Nanobody design against EthD

The target is the ethyl tert-butyl ether degradation protein EthD from Sordariales: MASDTLTFLYPNDSQAGYDMDYLIDKHMPMIQSRWNRSGLTSWAVTNFTPDPEGMPPVYAFAANLIWDKKESLSEALGGGDLDSIVNDMTDFNKKKPIILVGDTVGKTL

The starting nanobody, numbered sequentially along its chain: QVQLQESGGGLVQAGGSLRLSCAVSGITFSDYNYYWYRQAPGKQRELVAIILGDGYTMYADSAKGRFTISRDNTKNTVYLQMDNLKPEDTAVYYCNAHGIYGDYWGQGTQVTVSS

All structures here, and every gain, loss or tie, are computed estimates rather than measurements.

1. The binder's CDR3 residue G99 grazes target I98, and its neighbor I100 packs against that same strand residue. How does the mutant G99A/I100K compare with its parent, the starting design?

Prediction: It is a far poorer predicted binder, and the parent stays. The mutant has no reliable modelled pose. Lysine may put a charge where a nonpolar contact is needed, or alanine may restrict a backbone that depends on glycine.

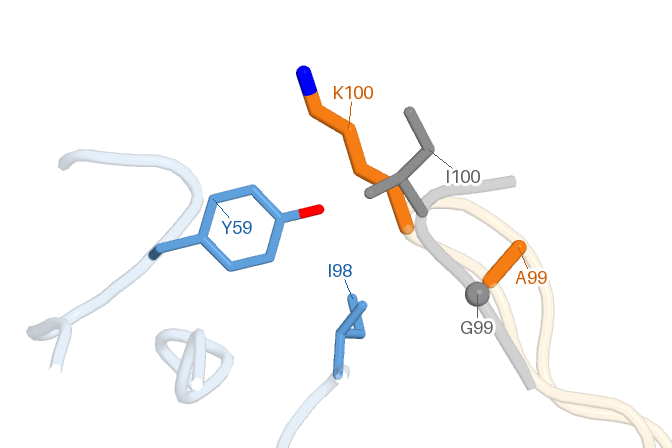
G99A/I100K near target Y59 and I98, with old side chains in gray, new ones in orange and target residues in blue. Dashes in these pictures mark polar contacts in a single prediction; the text goes by what most predictions agree on, which may be fewer bonds.

2. In CDR2, binder L52 rests on the target's strand residues I99 and V101, while binder Y59 makes no steady contact. What does L52M/Y59F do?

Prediction: This mutant is also a much poorer predicted binder and is dropped. It cannot be placed on the target with confidence. Both changes are chemically mild, and the parent's contacts do not explain so large a loss.

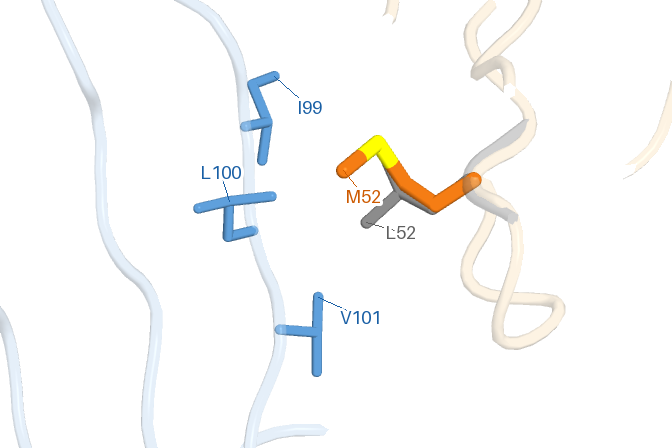
L52M beside target I99, L100 and V101.

3. Binder Y56, also in CDR2, hydrogen-bonds to the backbone of target S3 and packs against S3, S74, L77 and V101. With binder L52 still on target I99 and V101, what follows from L52F/Y56H?

Prediction: The result is a better predicted binder, which becomes the parent. F52 keeps both strand contacts and also reaches target L77 on a helix. H56 gives up target S3 and V101, still packs on S74 and L77, and gains a hydrogen bond to S74. The phenyl ring may fill the nonpolar space between helix and strand while histidine suits its polar edge, though neither change is tested alone.

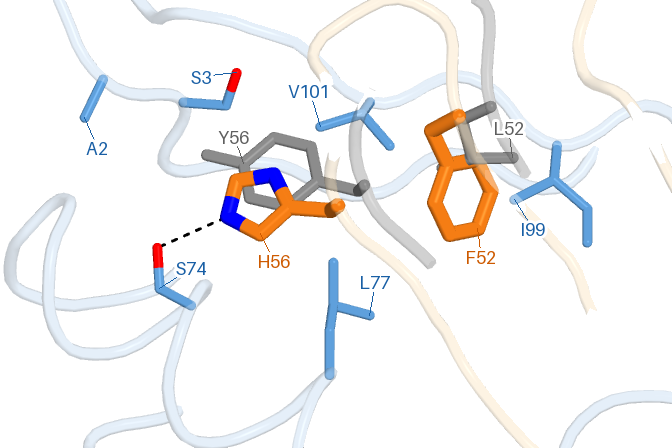
L52F/Y56H among target S3, S74, L77, I99 and V101.

4. Binder M58 in CDR2 lies against target L77 and L82, and binder I100 against target I98. How does M58D/I100W fare?

Prediction: It is a far poorer predicted binder with no dependable pose, so the parent is kept. Aspartate would be costly to bury between leucines, and tryptophan may be too large for the space by target I98. Either could be responsible.

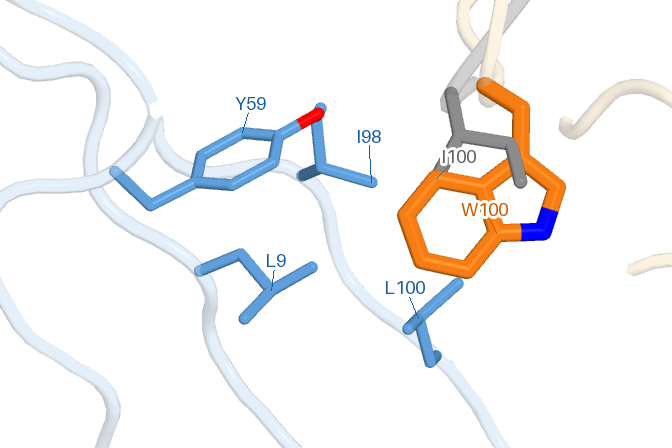
I100W near target L9, Y59, I98 and L100.

5. Within CDR2, binder G53 has no steady contact, and T57 only brushes target L77 and G78. What is the effect of G53P/T57F?

Prediction: A better predicted binder emerges, and both changes are carried forward. P53 still has no steady partner and F57 remains at the fringe of the same two residues, so contacts do not explain the gain. Proline might stiffen the loop in a useful shape, but its contribution is not isolated.

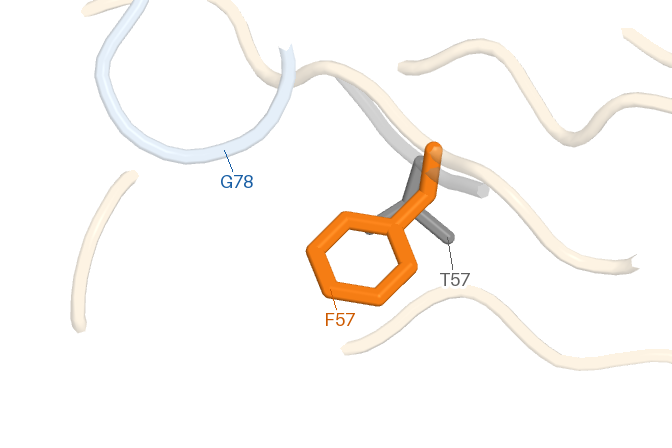
T57F next to target G78.

6. Binder D103 in CDR3 forms a salt bridge with K96 in a target loop. What happens with D103Y?

Prediction: This single change makes a far poorer predicted binder and is discarded. No convincing pose is found. Tyrosine removes the negative charge and adds bulk, which suggests that the pairing with the lysine helps hold CDR3 in place.

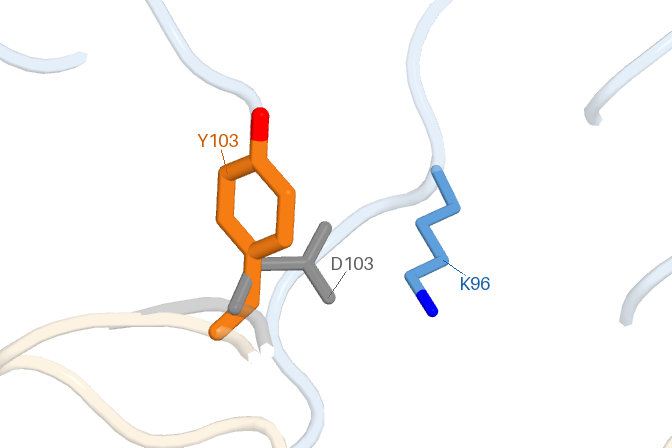
D103Y beside target K96.

7. Binder F57 makes only glancing contact with target L77 and G78. How does F57H compare?

Prediction: The mutant is neither a better nor a poorer predicted binder to any clear degree, and F57 stays. H57 just grazes target L77, while binder M58 picks up target G80. A position this peripheral can apparently take either a polar or a nonpolar ring.

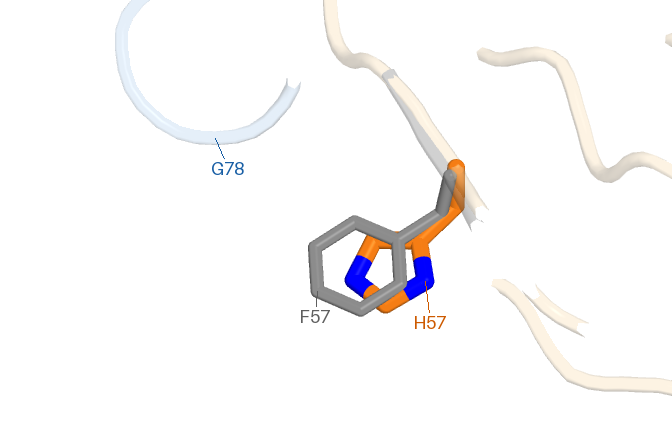
F57H next to target G78.

8. Binder F52 spans target L77, I99 and V101, and binder G99 lightly touches target I98. What comes of F52L/G99N?

Prediction: The pair gives a poorer predicted binder, leaving the parent in place. L52 keeps the strand contacts but no longer reaches target L77, and N99 touches target I98 as lightly as glycine did. Binder Y37 loses its hydrogen bond to target K96, although binder Y35 gains packing there. The lost reach to the helix is a plausible cause, but replacing glycine may also count.

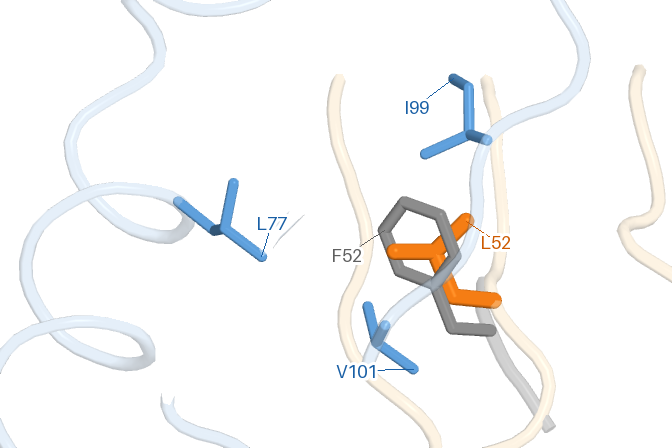
F52L with target L77, I99 and V101.

9. Binder I50 in CDR2 packs against L82 on a target helix. What does its isomer do in I50L?

Prediction: Leucine makes a better predicted binder, and this mutant becomes the parent. L50 still meets target L82, and the gains appear elsewhere: binder Y35 and Y37 pack on target K96, and binder M58 on target G80. Moving the side chain's branch point outward may let the surrounding surfaces settle closer together.

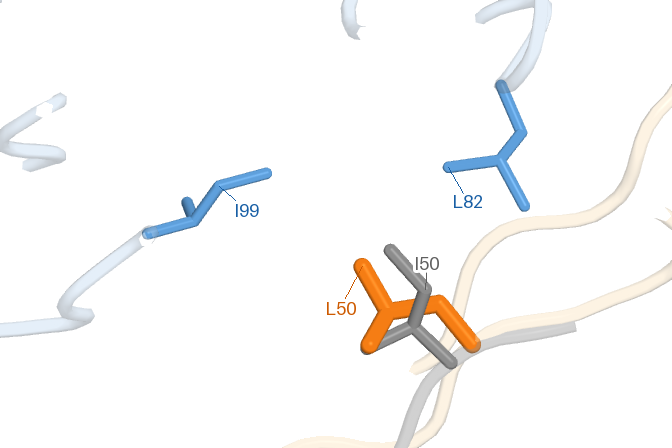
I50L near target L82 and I99.

10. Binder F57 skims target L77 and G78, while binder G99 skims target I98. How does F57Y/G99M turn out?

Prediction: It is a poorer predicted binder and is set aside. Y57 remains peripheral, and M99 gains packing on target L100. However, binder M58 loses target I85, binder K64 loses its hydrogen bond to the backbone of target G80, and binder D61 shifts from target D81 to D83. Since position 57 tolerated histidine, G99M is the likelier cause, perhaps by shifting how the nanobody sits.

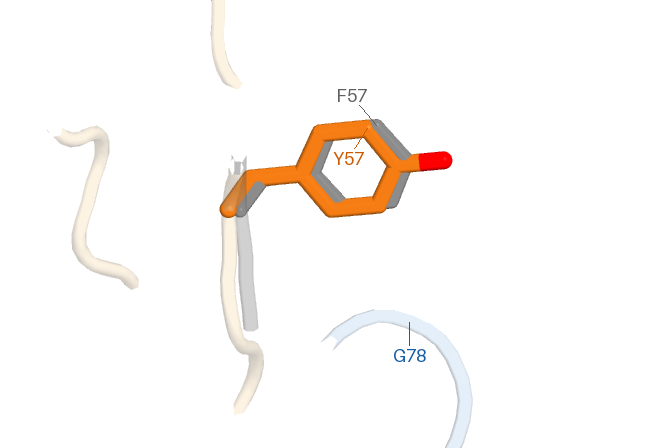
F57Y next to target G78.

11. Binder F52 covers target L77, I99 and V101, and binder I100 leans on target I98. What is the result of F52M/I100L?

Prediction: The mutant is about as good a predicted binder as the parent, which is retained. M52 trades target L77 for L6 and keeps I99 and V101. The new leucine touches target I98 and L100. Binder D54 and H56 add contacts with target V101 and L73, respectively, while binder K64 loses a hydrogen bond to target G79. Both sites stay nonpolar, and the gains and losses may cancel. Methionine at 52 is thus tolerable here, despite the outcome of mutant 2.

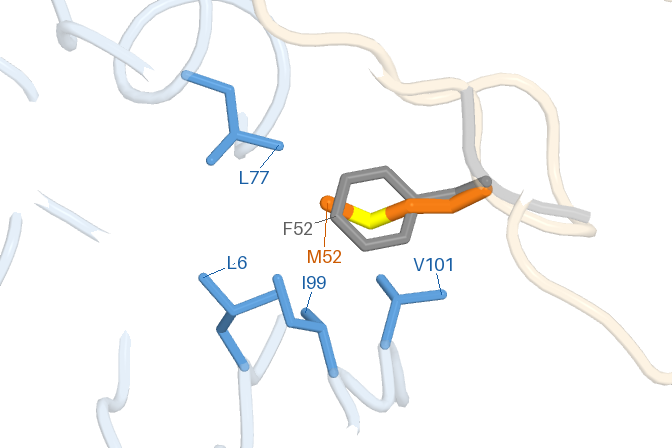
F52M among target L6, L77, I99 and V101.

12. Binder L50 sits against target L82. What does L50Y do to the design?

Prediction: Tyrosine yields a far poorer predicted binder, so leucine stays. The mutant has no trustworthy pose. A rigid ring tipped with a hydroxyl is probably too large and too polar for this nonpolar site.

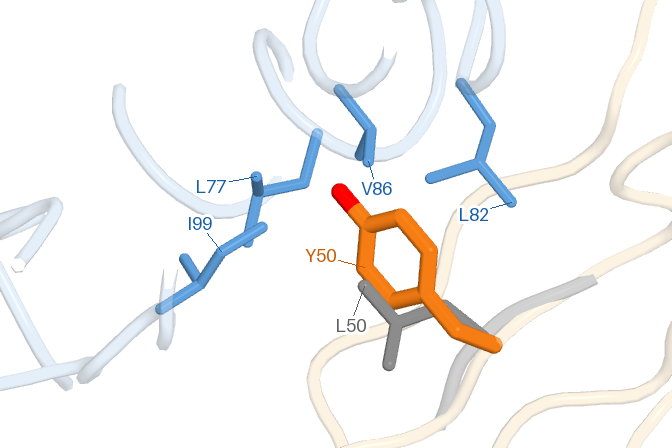
L50Y amid target L77, L82, V86 and I99.

13. Binder M58 now touches target W35, L77, G80, L82 and I85, while binder F52 contacts target L77, I99 and V101. How does F52M/M58N fare?

Prediction: A far poorer predicted binder results, without a well-defined pose, and the parent stands. Because F52M was tolerated in mutant 11, suspicion falls on M58N. Short, polar asparagine is unlikely to replace methionine's reach into a largely hydrophobic pocket, which also fits the earlier loss with aspartate.

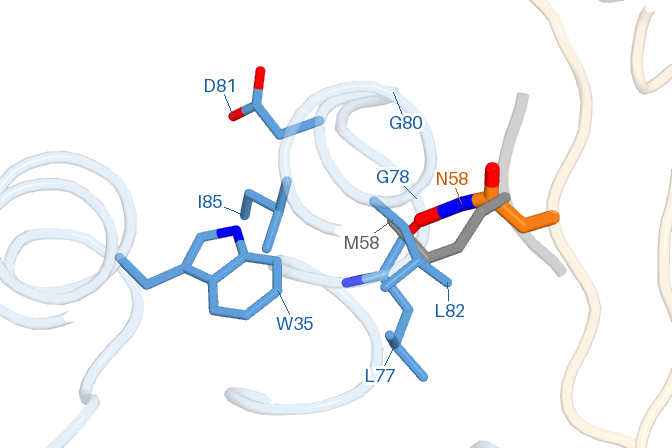
M58N among target W35, L77, G80, L82 and I85.

14. Binder N33 in CDR1 hydrogen-bonds to the backbone of target I99, and binder I100 packs on the adjacent target I98. What follows from N33T/I100V?

Prediction: This is a poorer predicted binder and is not kept. T33 loses the hydrogen bond and only grazes target I99, while V100 keeps target I98. Binder Y35 and Y37 stop packing on target K96, and binder M58 loses target I85. Threonine may be too short to reach the strand's backbone, though the smaller valine could also loosen the fit.

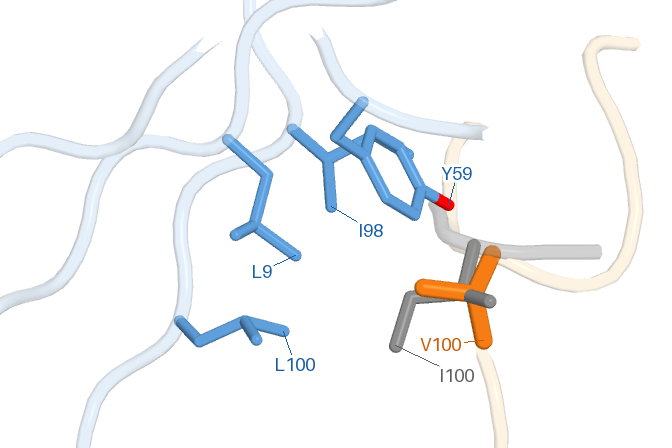
I100V near target L9, Y59, I98 and L100.

15. Binder L50 packs on target L82, and binder D54 in CDR2 hydrogen-bonds to target S3. What is the effect of L50N/D54V?

Prediction: The mutant is a much poorer predicted binder, and the parent carries on. Its placement on the target is uncertain. Asparagine brings a polar group to a nonpolar contact, and valine has no side-chain group to bond with the serine, so both changes could hurt.

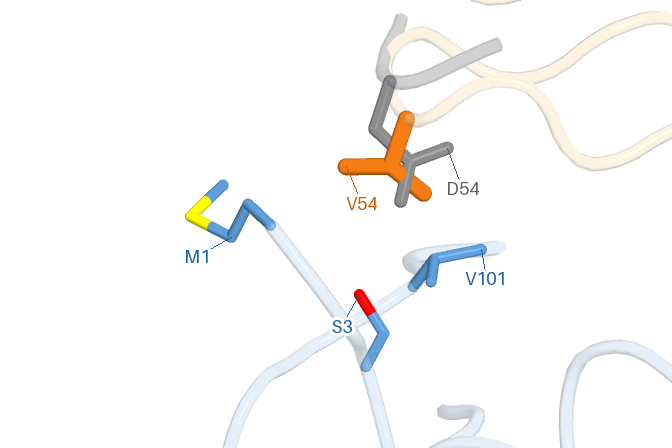
D54V near target M1, S3 and V101.

16. Binder H56 hydrogen-bonds to target S74 and packs against S74 and L77. How does H56T compare?

Prediction: Threonine gives a poorer predicted binder, and histidine is retained. T56 keeps only target L77. Farther away, binder Y37 loses packing on target K96, binder M58 loses target G80, and binder D61 loses its backbone hydrogen bond to target D81. Although polar, threonine seems too short to span both helix residues.

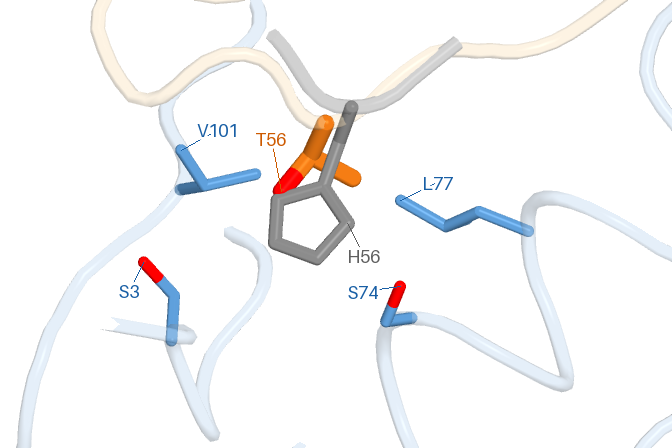
H56T with target S3, S74, L77 and V101.

17. Binder L50 contacts target L82, and binder G99 grazes target I98. What comes of L50F/G99S?

Prediction: It is a far poorer predicted binder, so the parent remains. F50 touches target I99 as well as L82, binder F52 gains target L6, and S99 still only grazes target I98. Yet binder Y35 loses target K96, and binder M58 loses target G80 and I85. The ring may wedge the surfaces apart, consistent with L50Y, although G99S may share the blame.

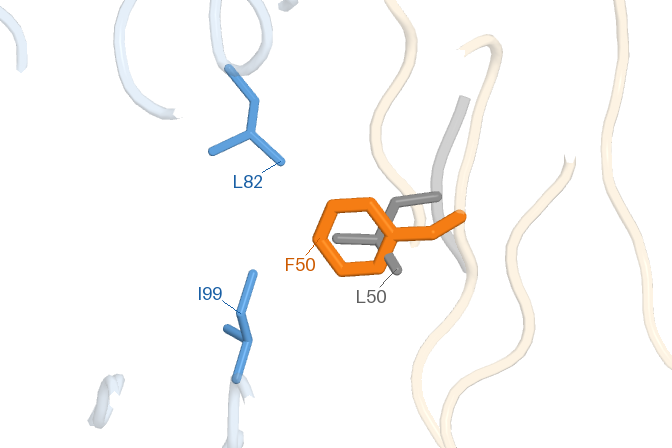
L50F near target L82 and I99.

The best design overall is mutant 9, which carries I50L/L52F/G53P/Y56H/T57F. It is a far better predicted binder than the start, with a modelled interface of moderate confidence.

Its sequence: QVQLQESGGGLVQAGGSLRLSCAVSGITFSDYNYYWYRQAPGKQRELVALIFPDGHFMYADSAKGRFTISRDNTKNTVYLQMDNLKPEDTAVYYCNAHGIYGDYWGQGTQVTVSS

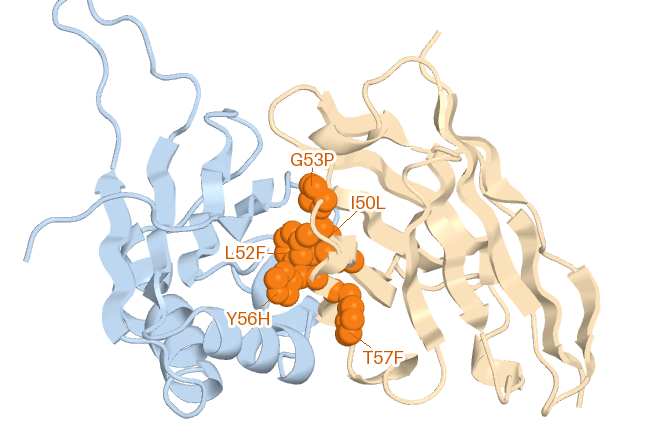
The final complex, with the target in pale blue, the binder in pale orange and side chains that differ from the start as orange spheres.

The predictions favor a nonpolar CDR2 core fitted to the target's helices and strand. Binder position 50 does best with leucine against target L82, beside framework L47 on target L82 and V86. Position 52 suits phenylalanine over target L77, I99 and V101, with methionine a possible alternative. Position 58 appears to need a long hydrophobic side chain to reach target W35, L77, L82 and I85.

Around that core, they favor keeping the binder's polar contacts: H56 with target S74, D54 with target S3, N33 with the backbone of target I99, and K64 with the backbone of target G79 and G80. Target K96 draws the D103 salt bridge, hydrogen bonds from binder Y37 and N96, and packing from binder Y35, Y37 and H98. Binder position 100 seems to suit isoleucine or leucine against target I98, while 57 has some latitude.

The predictions argue against aromatic rings at binder position 50, short polar or charged residues at 50 and 58, threonine at 56, and tyrosine in place of D103. Lysine or tryptophan at 100 and any replacement of G99 also look risky, though these were only tried alongside other changes.